Target, the protein BART-1 from Eubacteriales (possibly a single domain of it): MDIQFMKDYYYLRYEETDGENHFVDEAAYQEKQSEHSKMEDQLMEMVGGTESNVWKLYESIMCVYFDMEEIIKQAVYLQGAYDRERMLK

Starting design, a minibinder of 90 residues: SGLERLISAVDAFAAEAMEVVRKYEDFRAKKLLRALVKQLDKVKEGNIDLEKLYRDARRTFRRAKKVLEKNGDFERLEKLERLYREVMGA

Backbone model:
């Protein structure tokens, strides 16, 4: 398996699909999206708006978390391709 | 300079995308926008990866456009498209 090619293809597919995937349960995703939005609104109100230092720290934490998720997502993508090659032996 | 113009264009685009995310509460757009802002901050600090900056901007634009189209907000879409063209022209 050409790892660098698969990494490049991973990002190409992301661009072609705008990050959407036919395997995502969109209803379940939207439900969690709504829950997340409500919790963020609650936090924003509690801390006095988006200019508060607490809110800025929260956004930074979420950015780091998303970076971690992206590393894992790409690794899972590569693992799937690797496993598929082994299945076809 | 050309880099300063690009940074200014991306700043203006990101601000408009942030209004889209806030109004329609779209998590995928929010995630992409956060990645763009982080990359823009890196560029401002001298960690220059313009390919990634353009990629993050393109992904944010495509998702925010889809959100605006889904909600019929064509006035905001027109503004978003204009700001994105400024990014691509820088």

The site on the target is largely helical. It includes the acidic residues Glu15, Asp18, Glu20, Glu26, Glu40, Asp41, Glu51 and Glu59, the basic Lys56 and Lys73, and the polar Gln33, His36 and Ser37. Tyr29, Met62, Cys63 and Phe66 provide nonpolar surface.

All structures and binding effects described here are predictions, and none of the binders has been made or assayed. Each candidate carries mutations in the binder and is compared with the baseline, the best design so far. The first baseline is the starting design, whose position on the target cannot be modelled reliably.

## Candidate 1: positions 25 and 31

The pair p.Glu25Ser + p.Lys31Phe alters a loop residue and a residue of binder helix 2, neither with an assignable contact. Computed binding goes down. The binder's placement remains uncertain, so there is no structural account of the loss.

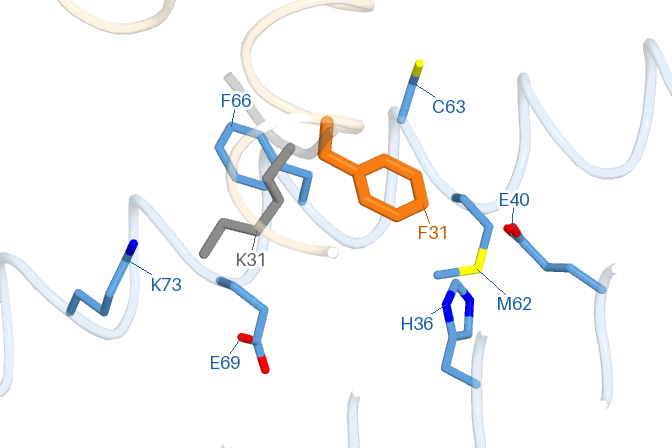
The site of p.Lys31Phe with target His36, Phe66 and Lys73; in all close-ups the old side chain is gray, the new one orange and target residues blue. Dashes in these pictures mark polar contacts in a single prediction; the text goes by what most predictions agree on, which may be fewer bonds.

## Candidate 2: position 27

In p.Phe27Glu, an acid replaces an aromatic ring on helix 2 whose partners are undefined. The result is a fall in computed binding. No dependable pose emerges, though losing a ring able to pack against the target is a possible cause.

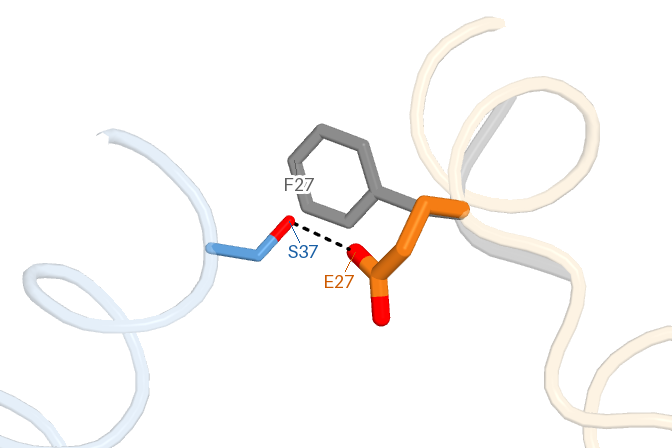
The mutation p.Phe27Glu and target Ser37, with the old binder superimposed on the new pose.

## Candidate 3: position 28

The mutation p.Arg28Met keeps a long side chain but removes its charge; what the arginine touches is unresolved. Computed binding drops. The methionine cannot be placed either, which leaves the reason open.

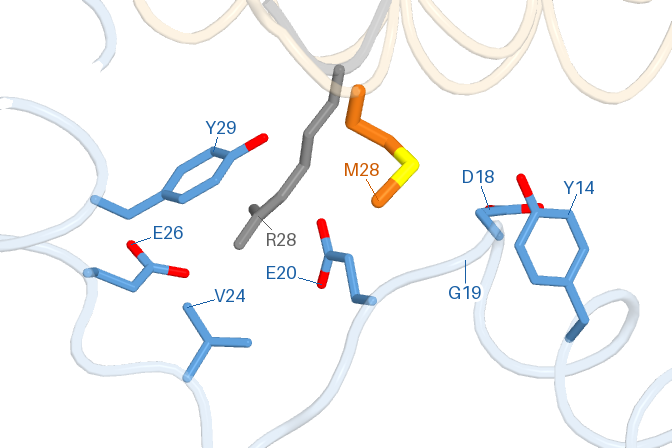
The mutation p.Arg28Met with target Asp18, Glu20, Glu26 and Tyr29.

## Candidate 4: position 34

With p.Arg34Tyr, another helix 2 arginine of unknown contacts becomes aromatic. Computed binding goes up sharply, and this candidate becomes the baseline.

The binder now adopts a defined pose. Its Tyr34 donates or shares a hydrogen bond with target Glu59 and lies against Glu59, Met62, Cys63 and Phe66. Tyrosine probably suits this mixed patch because its ring covers nonpolar surface while its hydroxyl reaches a carboxylate.

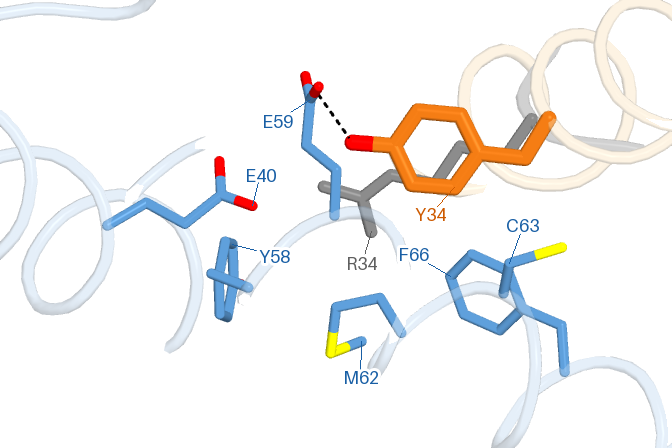
The mutation p.Arg34Tyr with target Glu59, Met62, Cys63 and Phe66.

## Candidate 5: position 28

In the new baseline, binder Arg28 forms a salt bridge with target Glu26, hydrogen-bonds to the Gly19 backbone and rests on Glu20 and Tyr29. Under p.Arg28Gln, computed binding goes down.

The glutamine makes only a hydrogen bond to target Tyr29. Binder Glu25 and Lys30 pick up contacts, but Tyr34 loses its hydrogen bond. A shorter, neutral amide appears unable to replace arginine among these acids.

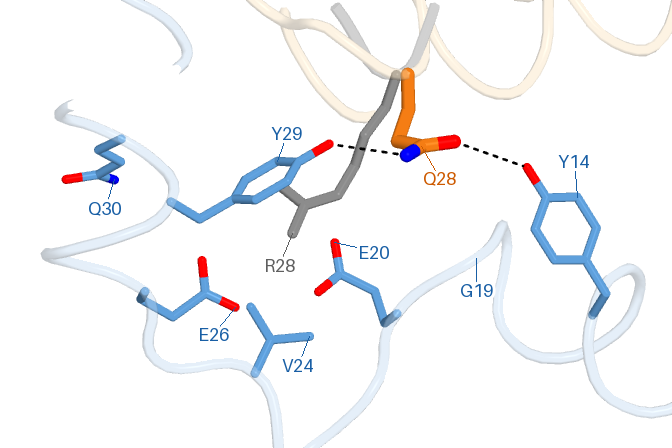
The mutation p.Arg28Gln with target Gly19, Glu20, Glu26 and Tyr29.

## Candidate 6: position 41

The charge reversal p.Asp41Arg affects a helix 2 residue with no consistent target partner. Computed binding stays about level, and the baseline is retained.

The arginine meets target Lys56 and pairs with Glu59, while binder Arg22 gains contacts with target Asp41 and Met44. However, binder Tyr34 loses its bond to target Glu59, and binder Phe27 leaves target Met62. The gains and losses may cancel.

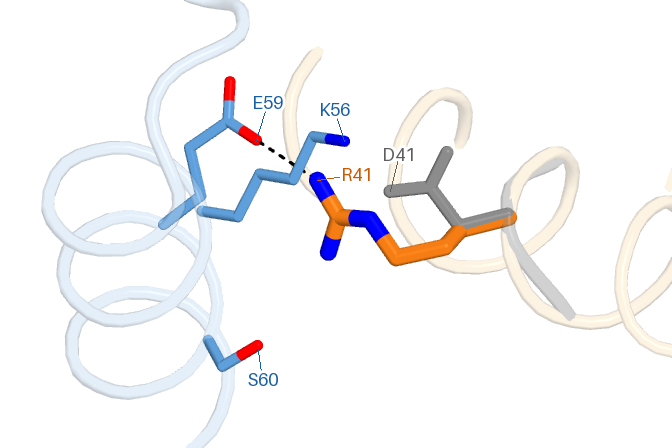
The mutation p.Asp41Arg with target Lys56, Glu59 and Ser60, the old binder superimposed on the new pose.

## Candidate 7: position 28

The mutation p.Arg28Ile substitutes a branched hydrocarbon for the arginine that engages target Gly19, Glu20, Glu26 and Tyr29. Computed binding declines. Isoleucine merely grazes target Asp18 and Tyr29, presumably lacking both the reach and the polar groups this surface calls for.

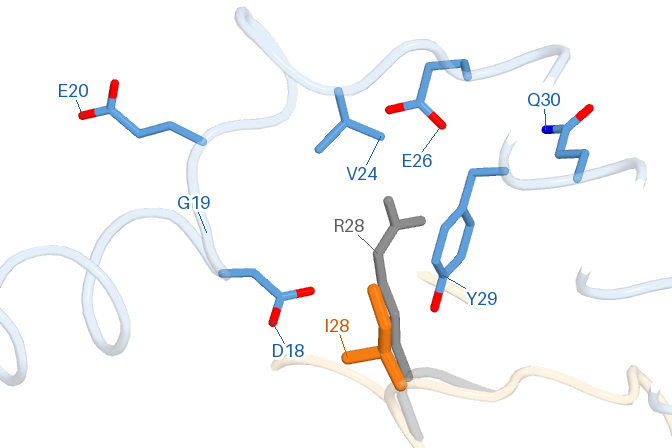
The mutation p.Arg28Ile with target Asp18, Glu26 and Tyr29.

## Candidate 8: positions 25 and 27

This candidate carries p.Glu25Ser + p.Phe27Leu. Binder Glu25 touches target Ser37 and sits near the like charge of target Asp41. Binder Phe27 lies against target Gln33, His36, Met62 and Phe66, its backbone hydrogen-bonded to Gln33. Computed binding hardly moves, and neither mutation is kept.

The serine hydrogen-bonds to target Ser37 and, through its backbone, to Gln33, while binder Lys31 gains a salt bridge with target Glu70. The leucine retains target Gln33 and His36 but misses Met62 and Phe66. Better polar contacts may offset the reduced packing.

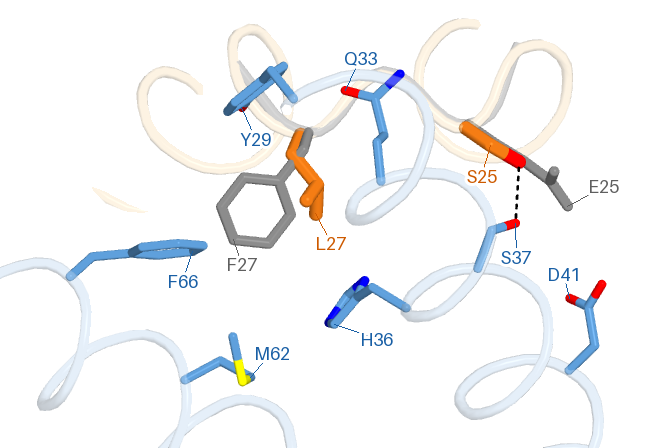
The mutations p.Glu25Ser + p.Phe27Leu with target Gln33, His36, Ser37, Asp41 and Phe66.

## Candidate 9: position 30

Binder Lys30 forms a salt bridge with target Glu40, and p.Lys30Arg preserves its charge. Computed binding goes down. Arginine makes the same bridge, so the contacts do not explain the difference; matching the charge does not guarantee an equivalent residue.

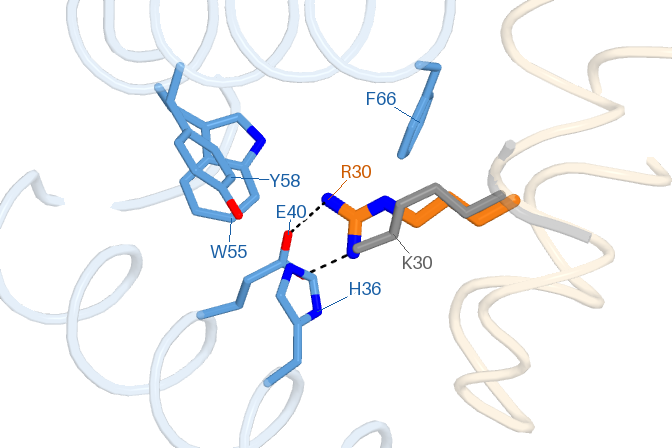
The mutation p.Lys30Arg with target His36 and Glu40.

## Candidate 10: positions 59 and 62

On helix 3, p.Arg59Thr + p.Arg62Lys replaces one arginine lying against target Tyr14 and Glu15 and another bonded to the Glu15 backbone. There is little change in computed binding, and the baseline stands.

The threonine touches only target Glu15. The lysine keeps the backbone bond and adds packing and a salt bridge with target Asp18. Either the effects balance, or this part of the interface is tolerant.

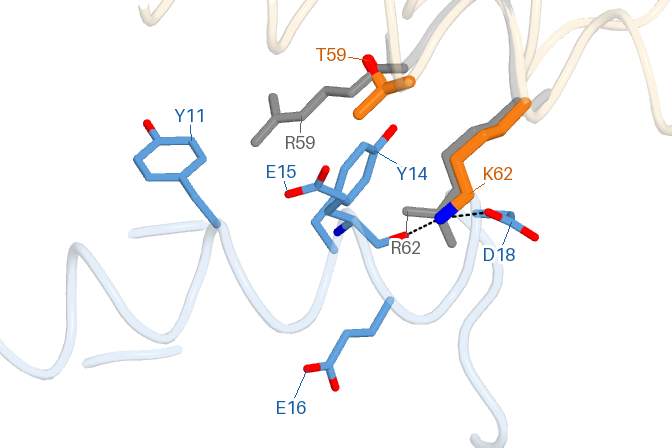
The mutations p.Arg59Thr + p.Arg62Lys with target Tyr14, Glu15 and Asp18.

## Candidate 11: positions 30 and 62

The pair p.Lys30Leu + p.Arg62Tyr changes the lysine paired with target Glu40 and the arginine bonded to the backbone of target Glu15. Computed binding falls steeply, and the binder can no longer be placed with confidence. Removing two positive charges that face an acidic surface is a likely cause, but their shares cannot be separated.

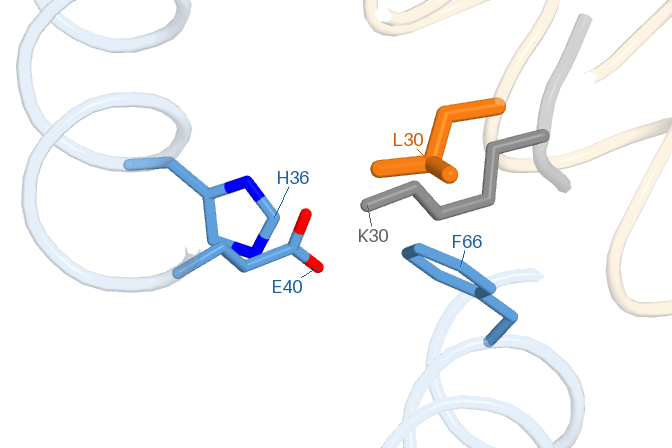
The mutation p.Lys30Leu with target His36, Glu40 and Phe66.

## Candidate 12: positions 27 and 28

In p.Phe27Leu + p.Arg28Trp, the residues replaced are the ring against target Gln33, His36, Met62 and Phe66 and the arginine paired with target Glu26. Computed binding goes down by a wide margin.

The leucine keeps target Gln33 and Phe66. The tryptophan lies on target Tyr14 and Gly19 without the arginine's polar bonds, although binder Lys31 gains a bridge to target Glu70. Because the same leucine is tolerated in candidate 8, suspicion falls on the tryptophan, though neither candidate isolates a mutation.

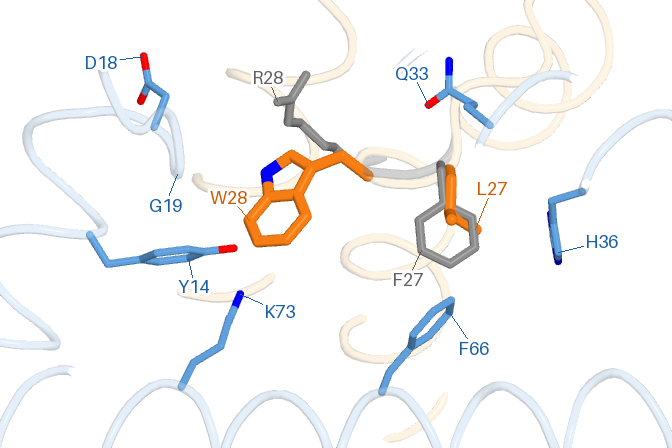
The mutations p.Phe27Leu + p.Arg28Trp with target Tyr14, Gly19, Gln33 and Phe66.

## Candidate 13: positions 37 and 38

Together, p.Val37Arg + p.Lys38Val move a positive charge one position along helix 2. The original valine has no lasting target contact, and the lysine pairs with target Asp67. A large rise in computed binding follows, and both mutations enter the baseline.

Binder Arg37 bridges target Glu51 and Glu59 and hydrogen-bonds to the Thr50 backbone, and both new residues pack against Glu59. The pose also shifts. Binder Arg22 reaches target Asp41 and Met44, binder Lys30 bonds to target His36, and binder Glu25 escapes its nearby like charge. In exchange, binder Phe27 leaves target Met62, and binder Arg28 trades target Glu26 for Asp18. The relocated charge plausibly meets the acids better, but the credit belongs to the pair.

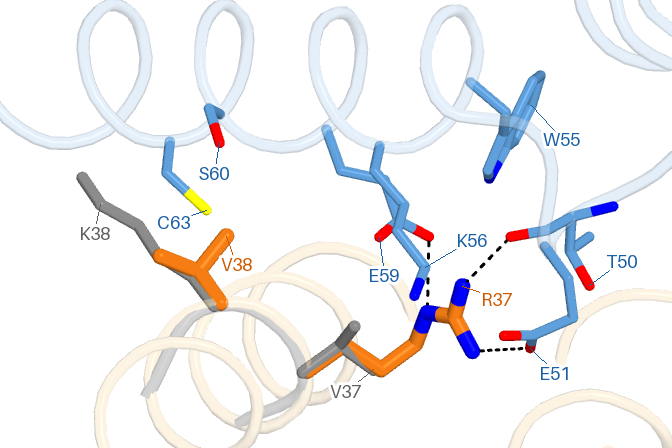
The mutations p.Val37Arg + p.Lys38Val with target Thr50, Glu51 and Glu59, the old binder superimposed on the new pose.

## Candidate 14: positions 28 and 34

Binder Arg28 now pairs with target Asp18 and bonds to the Tyr14 backbone, while binder Tyr34 bonds to target Glu40 and lies against Glu40 and Glu59. With p.Arg28Lys + p.Tyr34Asp, computed binding plunges.

No reliable pose remains. The aspartate removes the ring and would probably repel both target glutamates. The lysine keeps its charge but has less reach than arginine, and may also contribute.

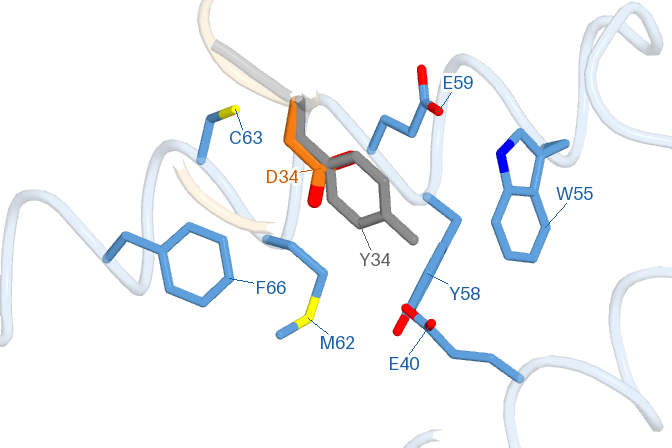
The mutation p.Tyr34Asp with target Glu40, Glu59 and Met62, the variant superimposed on the earlier design's pose.

## Candidate 15: position 35

The mutation p.Ala35Lys lengthens a helix 2 residue that only brushes target Cys63. Computed binding is essentially unchanged, so the alanine stays. The lysine packs against target Cys63 and pairs with Asp67, a benefit perhaps spent on desolvating and ordering a flexible side chain.

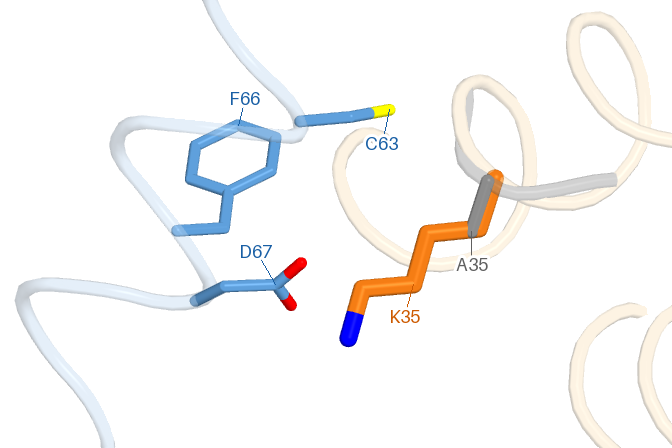
The mutation p.Ala35Lys with target Cys63, Phe66 and Asp67.

## Candidate 16: positions 18 and 30

Here the mutations are p.Met18Asn + p.Lys30Asn. The methionine, on helix 1, touches target Thr50; the lysine hydrogen-bonds to target His36 and Ser37 and pairs with Glu40. Computed binding decreases.

Binder Asn18 finds no stable partner, and Asn30 makes only a hydrogen bond to target Glu40. Other contacts rearrange, bringing binder Asp11 near the like charge of target Glu51 and parting binder Asp41 from target Lys56. Lost packing and lost charge could both matter.

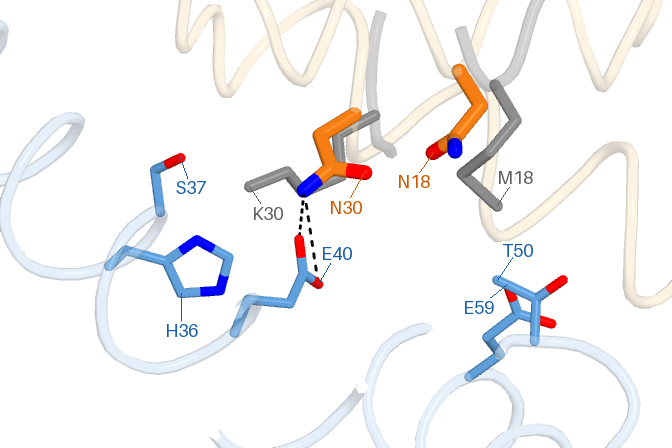
The mutations p.Met18Asn + p.Lys30Asn with target His36, Ser37, Glu40 and Thr50.

## Candidate 17: positions 28 and 37

The pair p.Arg28Ser + p.Arg37Glu replaces the arginine at target Asp18 and the one bridging target Glu51 and Glu59. This sends computed binding down.

The serine scarcely reaches target Asp18, and the glutamate sits against the like-charged target Glu59. Lost attraction and added repulsion are the likely reasons, in unknown proportion.

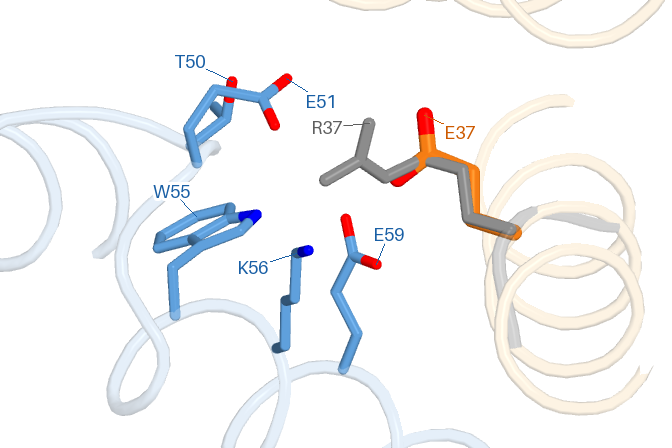
The mutation p.Arg37Glu with target Thr50, Glu51 and Glu59.

## Candidate 18: positions 31 and 66

Two lysines change in p.Lys31Trp + p.Lys66Glu. The first lies on target Phe66 near the like charge of Lys73, and the second, on helix 3, pairs with target Asp18. Computed binding goes down.

The tryptophan still packs only against target Phe66, while the glutamate now confronts Asp18 with a negative charge. That repulsion may outweigh new contacts made by binder Glu25 and Arg28, although a cost from the tryptophan cannot be excluded.

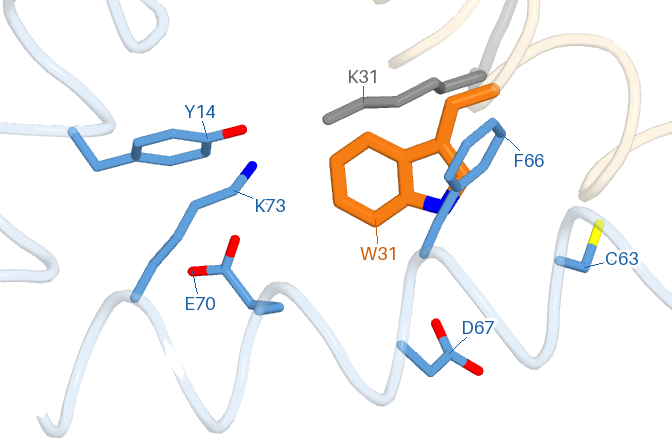
The mutation p.Lys31Trp with target Phe66, Glu70 and Lys73.

## Candidate 19: positions 32 and 41

In p.Leu32Arg + p.Asp41Arg, arginines replace a leucine with no regular target contact and an aspartate paired with target Lys56. Computed binding goes up, and both are carried forward.

Binder Arg32 forms a salt bridge with target Asp18. Binder Arg41 pairs with target Glu59 and lies along Lys56, bonding to its backbone, and binder Arg28 returns to target Glu20 and Glu26. Fuller pairing with the target's acids probably accounts for the gain. Alone, p.Asp41Arg makes little difference in candidate 6, but the baseline differs there, so neither arginine can take sole credit.

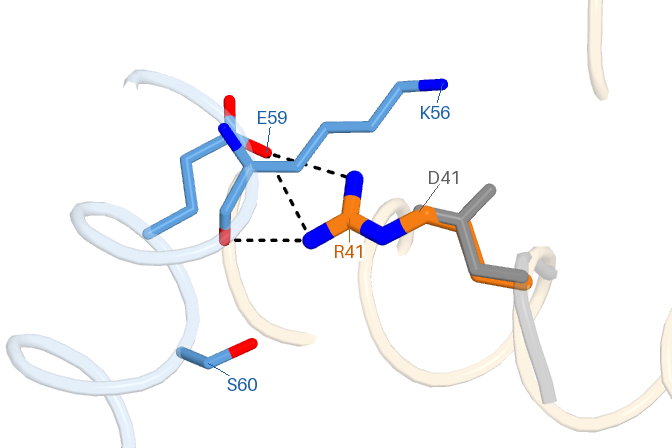
The mutation p.Asp41Arg with target Lys56, Glu59 and Ser60.

## The resulting design

The best design overall is candidate 19, which differs from the start by p.Leu32Arg + p.Arg34Tyr + p.Val37Arg + p.Lys38Val + p.Asp41Arg. Its computed binding is far above that of the start, and its interface is predicted with confidence.

Final sequence: SGLERLISAVDAFAAEAMEVVRKYEDFRAKKRLYALRVQLRKVKEGNIDLEKLYRDARRTFRRAKKVLEKNGDFERLEKLERLYREVMGA

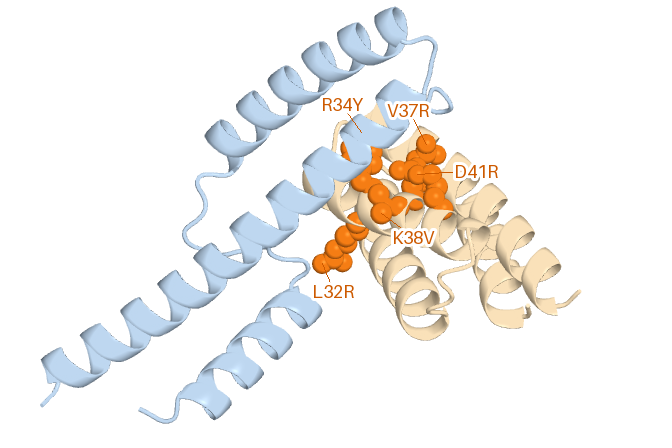
The whole final complex, with the target pale blue, the binder pale orange and side chains that differ from the start as orange spheres.

## What the target wants from a binder

The predictions favor a helix 2 that combines aromatic packing with long, positive side chains. Binder Tyr34, the only single mutation to give a large gain, lies against target Glu40 and Glu59. Binder Phe27 covers target Tyr29, Gln33, His36 and Phe66, though leucine is tolerated there alongside Ser25.

Among the charges, the predictions prefer arginine at binder position 28, facing target Glu26, and lysine at 30, facing target Glu40. They also favor arginine at 37 with valine at 38, near target Glu51 and Glu59, and arginines together at 32 and 41, reaching target Asp18 and Glu59. Outside this helix, binder Arg22 pairs with target Asp41, and binder Arg58, Arg59, Arg62 and Arg63 meet target Glu15, Asp18 and Glu20, with some apparent latitude at 59 and 62.

The predictions disfavor replacing binder Arg28 or Lys30, and every candidate that places an acid at 27, 34, 37 or 66 fares worse, though only the first is tested alone. Extra positive charge is not sufficient in itself, since a new salt bridge can leave computed binding level. It appears to help most where it reaches the target's acids while the aromatic residues stay engaged.